# Design review: a minibinder against NblA

The target was the cyanobacterial phycobilisome degradation protein NblA, a small protein that helps dismantle light-harvesting complexes during nutrient starvation. Its binding site was a largely helical surface with both hydrophobic and charged side chains.

Target sequence: MNVISQIAKQALATGYLTLEAEERLRLLLQQTEYGLEDFQAFMLLQKEAMKGRVRQESRELWRSHQHITAAV

Starting design, a 79-residue minibinder: SMKERIAAIKEDLREIIKLVPALKDLKPELENVKDKDILDIAIKILVKALKNIKAGKVDADKVNKYIKKVSEGLLDLYN

Predicted starting complex, target first:
Amino acid sequence: MNVISQIAKQALATGYLTLEAEERLRLLLQQTEYGLEDFQAFMLLQKEAMKGRVRQESRELWRSHQHITAAV
Amino acid sequence: SMKERIAAIKEDLREIIKLVPALKDLKPELENVKDKDILDIAIKILVKALKNIKAGKVDADKVNKYIKKVSEGLLDLYN
């Protein structure tokens, strides 16, 4: 079972990439051997995120930090 | 820094092309790629490299080393 593909496909299906999922992807890309399916799913996720079809918690938090309307 | 990250990714992709002779025709496309199109050319190169590894046509260890480096660099661009 390809864990990178699972994480990427779940984010694609929900339209949202959590900080936790991003961190898991980063570690798995560095630590595991992955095949064509894992890579294709990862690259599709990256392309859809750049198009804005997948929202990224990391970018939402960074944007909120810069333009805080409810800032602390 | 975006330019530096793209340049590093292109260097690693060049190494993959050197290690996978079936990809030599992609070298001109890589050299002429615009920064905004780096993902498209990287996908093309890495997918074909992975297929050549699966077919047993190349030194998998050496090619996978650079595939990992490109994948990490692409993730960093993503952030």

On the target, the site ran from helical residues E22, R26, L29 and Q30 through a loop formed by T32, E33, Y34 and G35. It continued along a helix bearing L36, F39, Q40, F42, M43, Q46, K47 and M50, and ended at Q56, S58 and R59.

All structures and effects on binding described here came from computational prediction, not from experiment. Each trial was built on and compared with the best design so far, called the template. Mutations always refer to the binder.

## Trial 1: D40L/E72V/N79G

D40L/E72V/N79G scored about level with the starting design, which remained the template. The mutations replaced acidic residues in helices 3 and 4 with hydrophobic ones and removed the side chain of the last residue. Neither design could be placed reliably on the target, so there were no contacts to interpret.

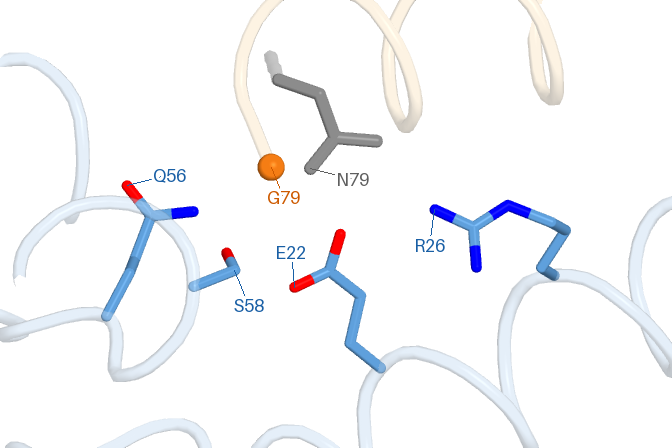
Binder mutation N79G, with the old side chain in gray, the new residue in orange and target residues E22, R26, Q56 and S58 in blue. Here and below, any dashes link polar atoms that lie close in one sampled model; a bond that most other predictions lack is treated as absent in the text.

## Trial 2: I43E

I43E, in helix 3, outperformed the template in silico by a large margin. The binder now took up a defined position, with its E43 lying against target M43 and forming a salt bridge with target K47. Glutamate probably suited this spot because its methylene groups can rest on methionine while its carboxylate pairs with lysine, something isoleucine cannot do. I43E was carried forward.

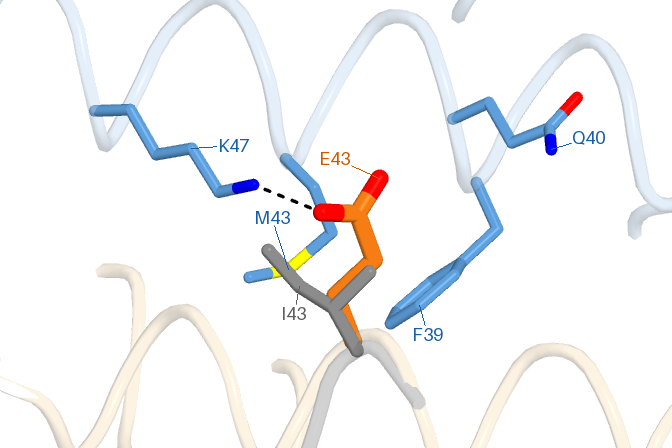
Binder mutation I43E with target residues F39, Q40, M43 and K47.

## Trial 3: L74Y

With L74Y in helix 4, the modelled interface deteriorated sharply. The leucine had packed against target F42 and M43. Tyrosine kept both partners and reached target Q46, while binder S71 picked up a contact with target F42. The added contacts did not make a better design, perhaps because the large, rigid ring fitted this surface less comfortably than leucine. The template kept L74.

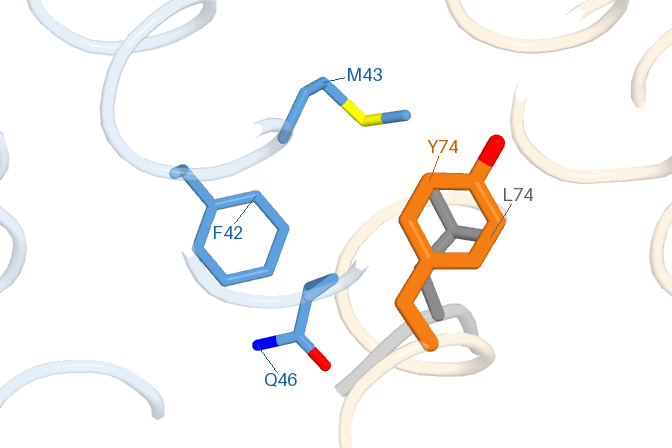
Binder mutation L74Y with target residues F42, M43 and Q46.

## Trial 4: D40E

D40E, in helix 3, left predicted binding essentially unchanged and was not kept. The aspartate had formed a salt bridge with target K47, whereas the longer glutamate found no lasting partner. Elsewhere, binder L75 gained contact with target L29. The lost salt bridge may have mattered little because binder E43 already paired with the same lysine.

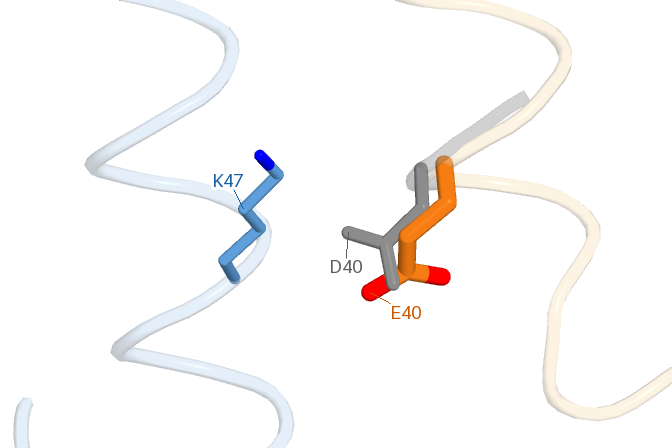
Binder mutation D40E with target residue K47.

## Trial 5: L46F/L50I/K68H

L46F/L50I/K68H scored below the template and was set aside. In helix 3, binder F46 touched target F39 as the leucine had, while the side chain at binder position 50 switched from target F39 to L36. In helix 4, binder K68 had rested on target Q30, and the histidine met target Y34 instead. Crowding by the new phenylalanine was one possible cause, but the three effects could not be separated.

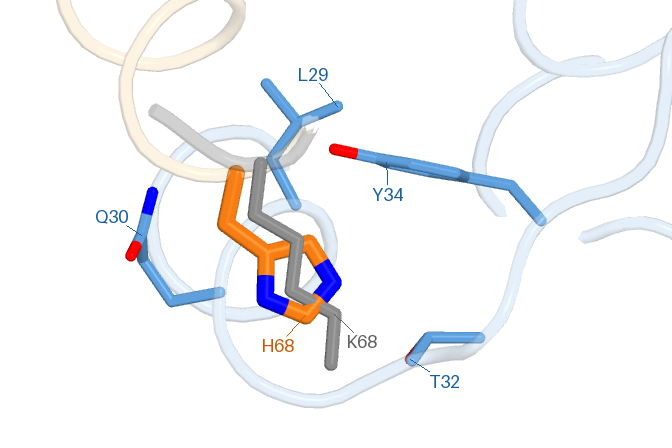
Binder mutation K68H with target residues L29, Q30, T32 and Y34.

## Trial 6: L46V

L46V was predicted to strengthen binding greatly. Leucine and valine both contacted target F39 from helix 3, and the only new interaction was a hydrogen bond from the backbone of binder L74 to target Q46. The shorter side chain may have let the binder settle more favorably around the target's ring, although the contacts alone hardly accounted for so large a gain. The template now carried I43E/L46V.

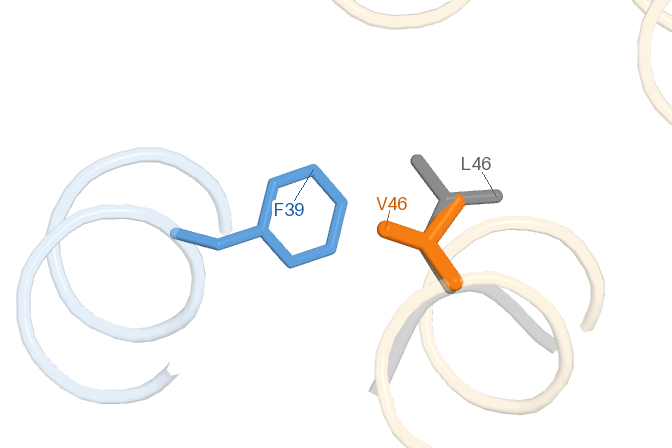
Binder mutation L46V with target residue F39.

## Trial 7: S1M/L50Y/S71I

S1M/L50Y/S71I underperformed badly in silico, and none of the three was kept. The binder's first residue had no stable target contact in either form. Binder L50 had touched target L36 and F39, but tyrosine retained only the latter.

In helix 4, binder S71 had sat against target L29 and hydrogen-bonded to target Y34. Isoleucine, which has no hydroxyl, lost that bond and packed among target L29, Y34, F39 and F42. Binder N64 also stopped packing against target E33, and binder I67 lost both its packing and its backbone hydrogen bond with target Y34. This suggested a loosened hold on the target loop, though no single mutation could be blamed.

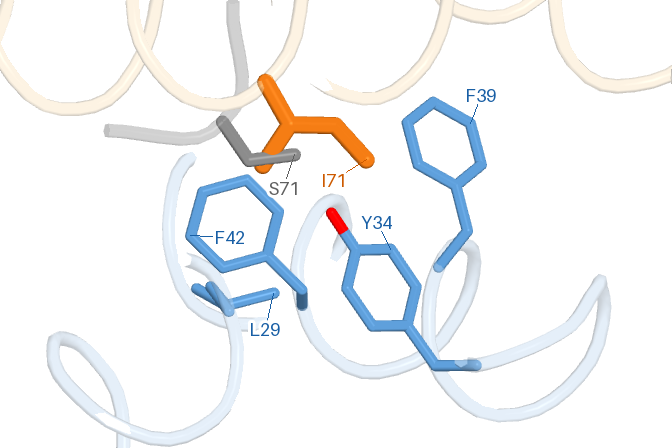
Binder mutation S71I with target residues L29, Y34, F39 and F42.

## Trial 8: L50F/K51E/E72V

The modelled interface improved with L50F/K51E/E72V. Binder F50 kept the leucine's contacts with target L36 and F39 and extended to target Y34 and G35. Its neighbor K51 had touched target L36, whereas the glutamate made no persistent contact. In helix 4, E72V gave up a hydrogen bond to target Q30 but still packed there, and added target L29, a natural partner for valine.

Binder V47 lost contact with target F39, and the backbone hydrogen bond from binder I67 to target Y34 disappeared. Broader nonpolar packing may have outweighed these losses, but the gain belonged to the set as a whole. All three mutations joined the template.

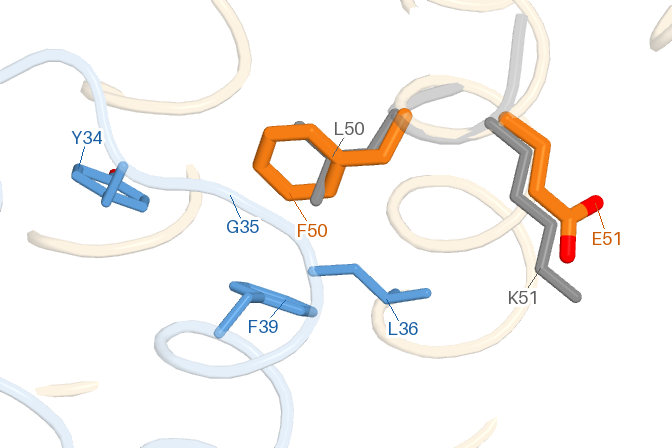
Binder mutations L50F and K51E with target residues Y34, G35, L36 and F39.

## Trial 9: K54E

K54E scored on a par with the template and was not adopted. Neither lysine nor glutamate engaged the target consistently from this position in helix 3, which probably explained why reversing the charge made so little difference.

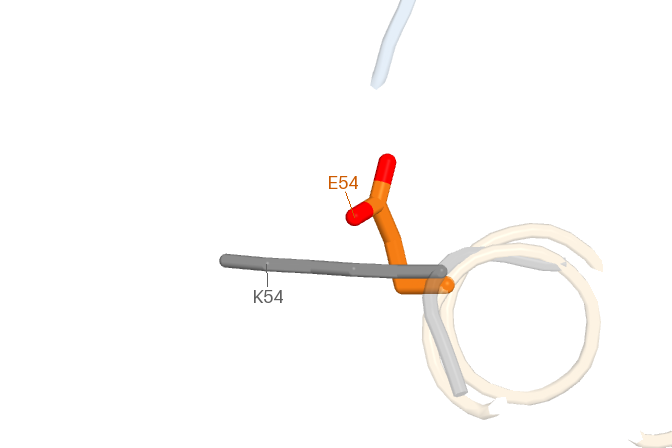
Binder mutation K54E, with no target residue near enough to be shown.

## Trial 10: M2I/I6V/F50H

M2I/I6V/F50H was predicted to weaken binding, so the template stood. The two helix 1 positions had no regular contact with the target before or after. Binder H50 formed a hydrogen bond to the backbone of target Y34 and still touched target G35 and L36, but lacked the phenylalanine's packing against target Y34 and F39. Trading hydrophobic coverage for a polar bond was the likeliest cause, although effects of the other mutations on the binder's fold could not be excluded.

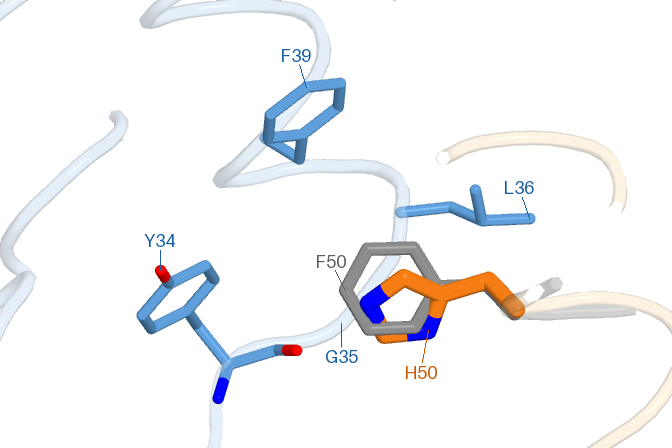
Binder mutation F50H with target residues Y34, G35, L36 and F39.

## Trial 11: L74N

L74N scored far below the template and was dropped. Asparagine still touched target F42 and M43, but the backbone hydrogen bond to target Q46 was gone. Binder E43 gained a contact with target F39. A polar amide is costly to bury and was probably a poor partner for phenylalanine and methionine. Together with L74Y, this suggested that the position depended on both the size and the hydrophobicity of leucine.

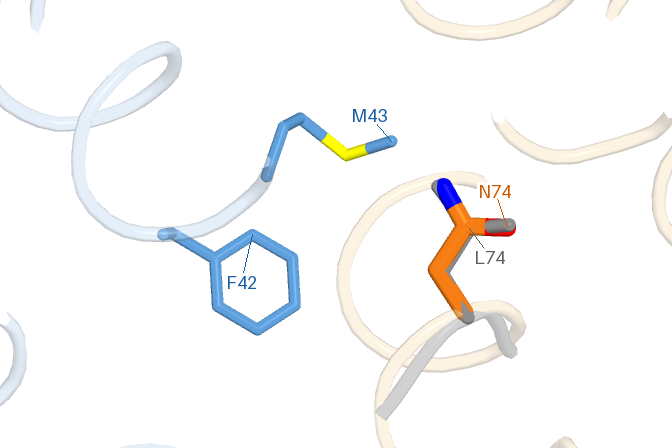
Binder mutation L74N with target residues F42 and M43.

## Trial 12: I67W

I67W, in helix 4, made the modelled interface deteriorate severely. Isoleucine had rested on target Y34, and tryptophan reached target F39 as well. Binder F50 lost its contacts with those same two rings, suggesting that the bulky indole competed for their surface. Binder N64 also lost its packing against target E33, and a new hydrogen bond from binder K68 to the backbone of target T32 did not compensate. The template retained I67.

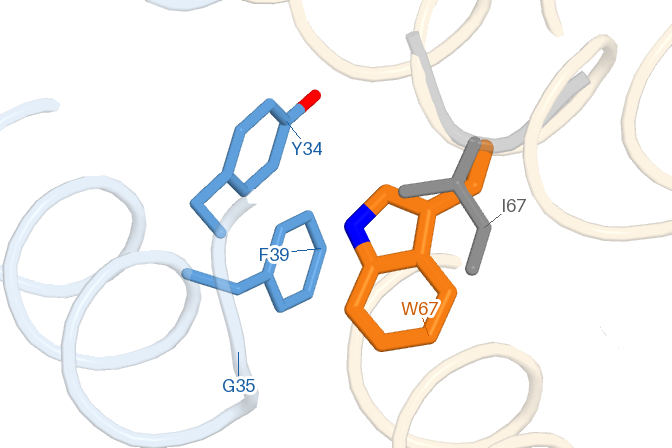
Binder mutation I67W with target residues Y34, G35 and F39.

## Trial 13: K27E

Predicted binding held steady with K27E, which was not carried forward. This helix 2 position had no sustained contact with the target under either charge. Binder E43 added a contact with target F39, to no evident benefit.

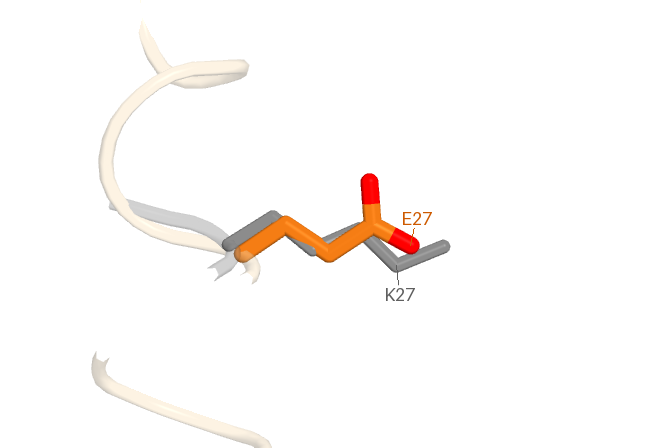
Binder mutation K27E, with no target residue within drawing range.

## Trial 14: F50I

F50I roughly matched the template in silico, and F50 stayed. Isoleucine preserved the contacts with target G35, L36 and F39 but did not reach target Y34. Binder V47 regained target F39, while binder N64 lost its hydrogen bond to target E33 and binder D61 came close to that like-charged residue. An aromatic ring therefore seemed dispensable here when another hydrophobic side chain covered the patch, which also cautioned against crediting trial 8 to L50F alone.

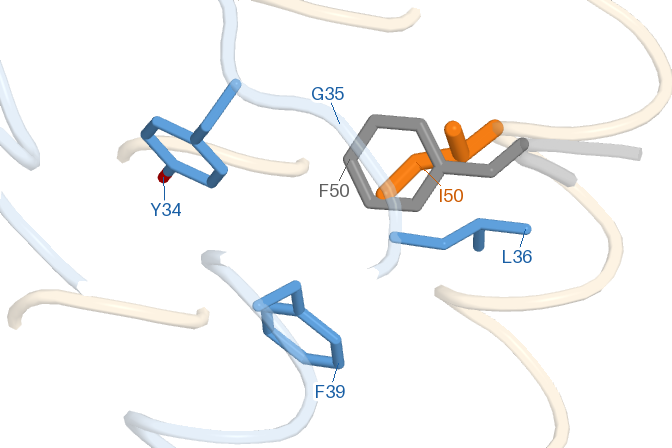
Binder mutation F50I with target residues Y34, G35, L36 and F39.

## Trial 15: S71T

S71T underperformed the template in silico and was rejected. Threonine kept the serine's contact with target L29 and its hydrogen bond to target Y34, and added packing against target Y34 and F42. Binder E43 and V47 both gained target F39, but the backbone of binder Y78 lost its hydrogen bond to target R59. Because the hydroxyl's bond survived, the extra methyl group may have nudged helix 4 out of place. A tight space here would also fit the result of trial 7.

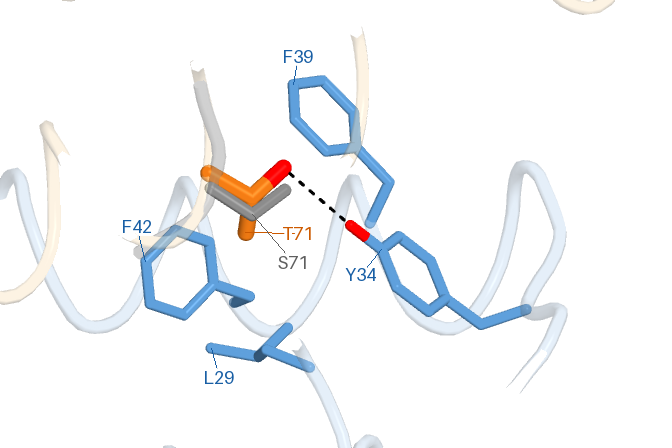
Binder mutation S71T with target residues L29, Y34, F39 and F42.

## Trial 16: E43L/F50N/N79V

E43L/F50N/N79V was predicted to weaken binding greatly and was discarded. Binder L43 touched target F39 in place of target M43 and could not form the salt bridge with target K47. Binder N50 held none of the phenylalanine's contacts. At the C-terminus, valine lost the asparagine's hydrogen bond to target E22 and only grazed target L17, E22, Q46, Q56 and R59. Binder N64 and I67 also let go of target E33 and Y34, respectively. With several regions disrupted at once, each mutation's share remained unknown.

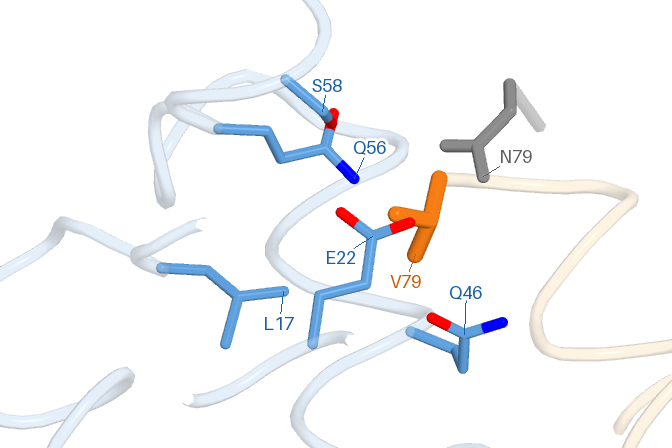
Binder mutation N79V, with the old binder superimposed on the new pose, beside target residues L17, E22, Q46, Q56 and S58.

## The final design

The best design was that of trial 8, carrying I43E/L46V/L50F/K51E/E72V. It scored far above the starting design, and its interface was predicted with confidence.

Final sequence: SMKERIAAIKEDLREIIKLVPALKDLKPELENVKDKDILDIAEKIVVKAFENIKAGKVDADKVNKYIKKVSVGLLDLYN

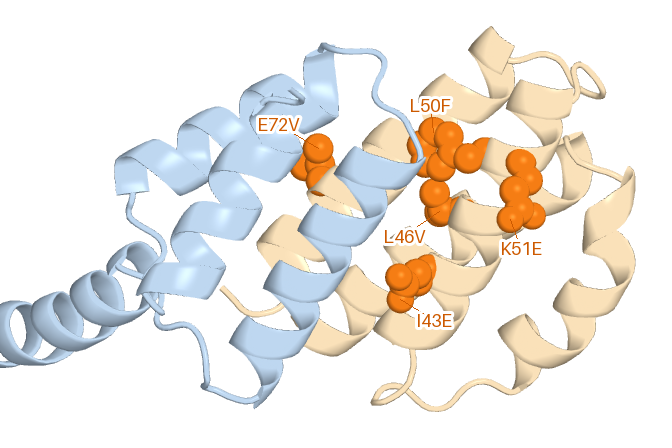
The whole final complex, with the target in pale blue, the binder in pale orange and side chains that differ from the start as orange spheres.

## What this target wants from a binder

Binder helices 3 and 4 and the C-terminal tail carried the modelled interface. In helix 3, the predictions favored glutamate at position 43, facing target M43 and K47, and a compact valine at position 46 against target F39. Each gave a large gain on its own. Binder position 50 did best with a hydrophobic side chain over target G35, L36 and F39, with phenylalanine and isoleucine about equal. Binder L39 and V47 added packing but were never varied.

In helix 4, the predictions favored isoleucine over tryptophan at position 67, a small serine at 71 bonded to target Y34, and leucine at 74 against target F42 and M43. Binder V72 packed against target L29 and Q30, though it was never tested alone. Around these, binder N64 and K68 engaged target E33, and binder L75 covered target E22, R26, L29 and F42. Binder D76, Y78 and N79 made polar links to target R26, R59 and E22, respectively.

The predictions argued against extra bulk at binder positions 67, 71 and 74, and against polar replacements at 74 and probably 50. Charge reversals away from the interface changed little. Several variants added contacts and still scored lower, so side chains of suitable size and polarity appeared to matter more than how much of the target they touched.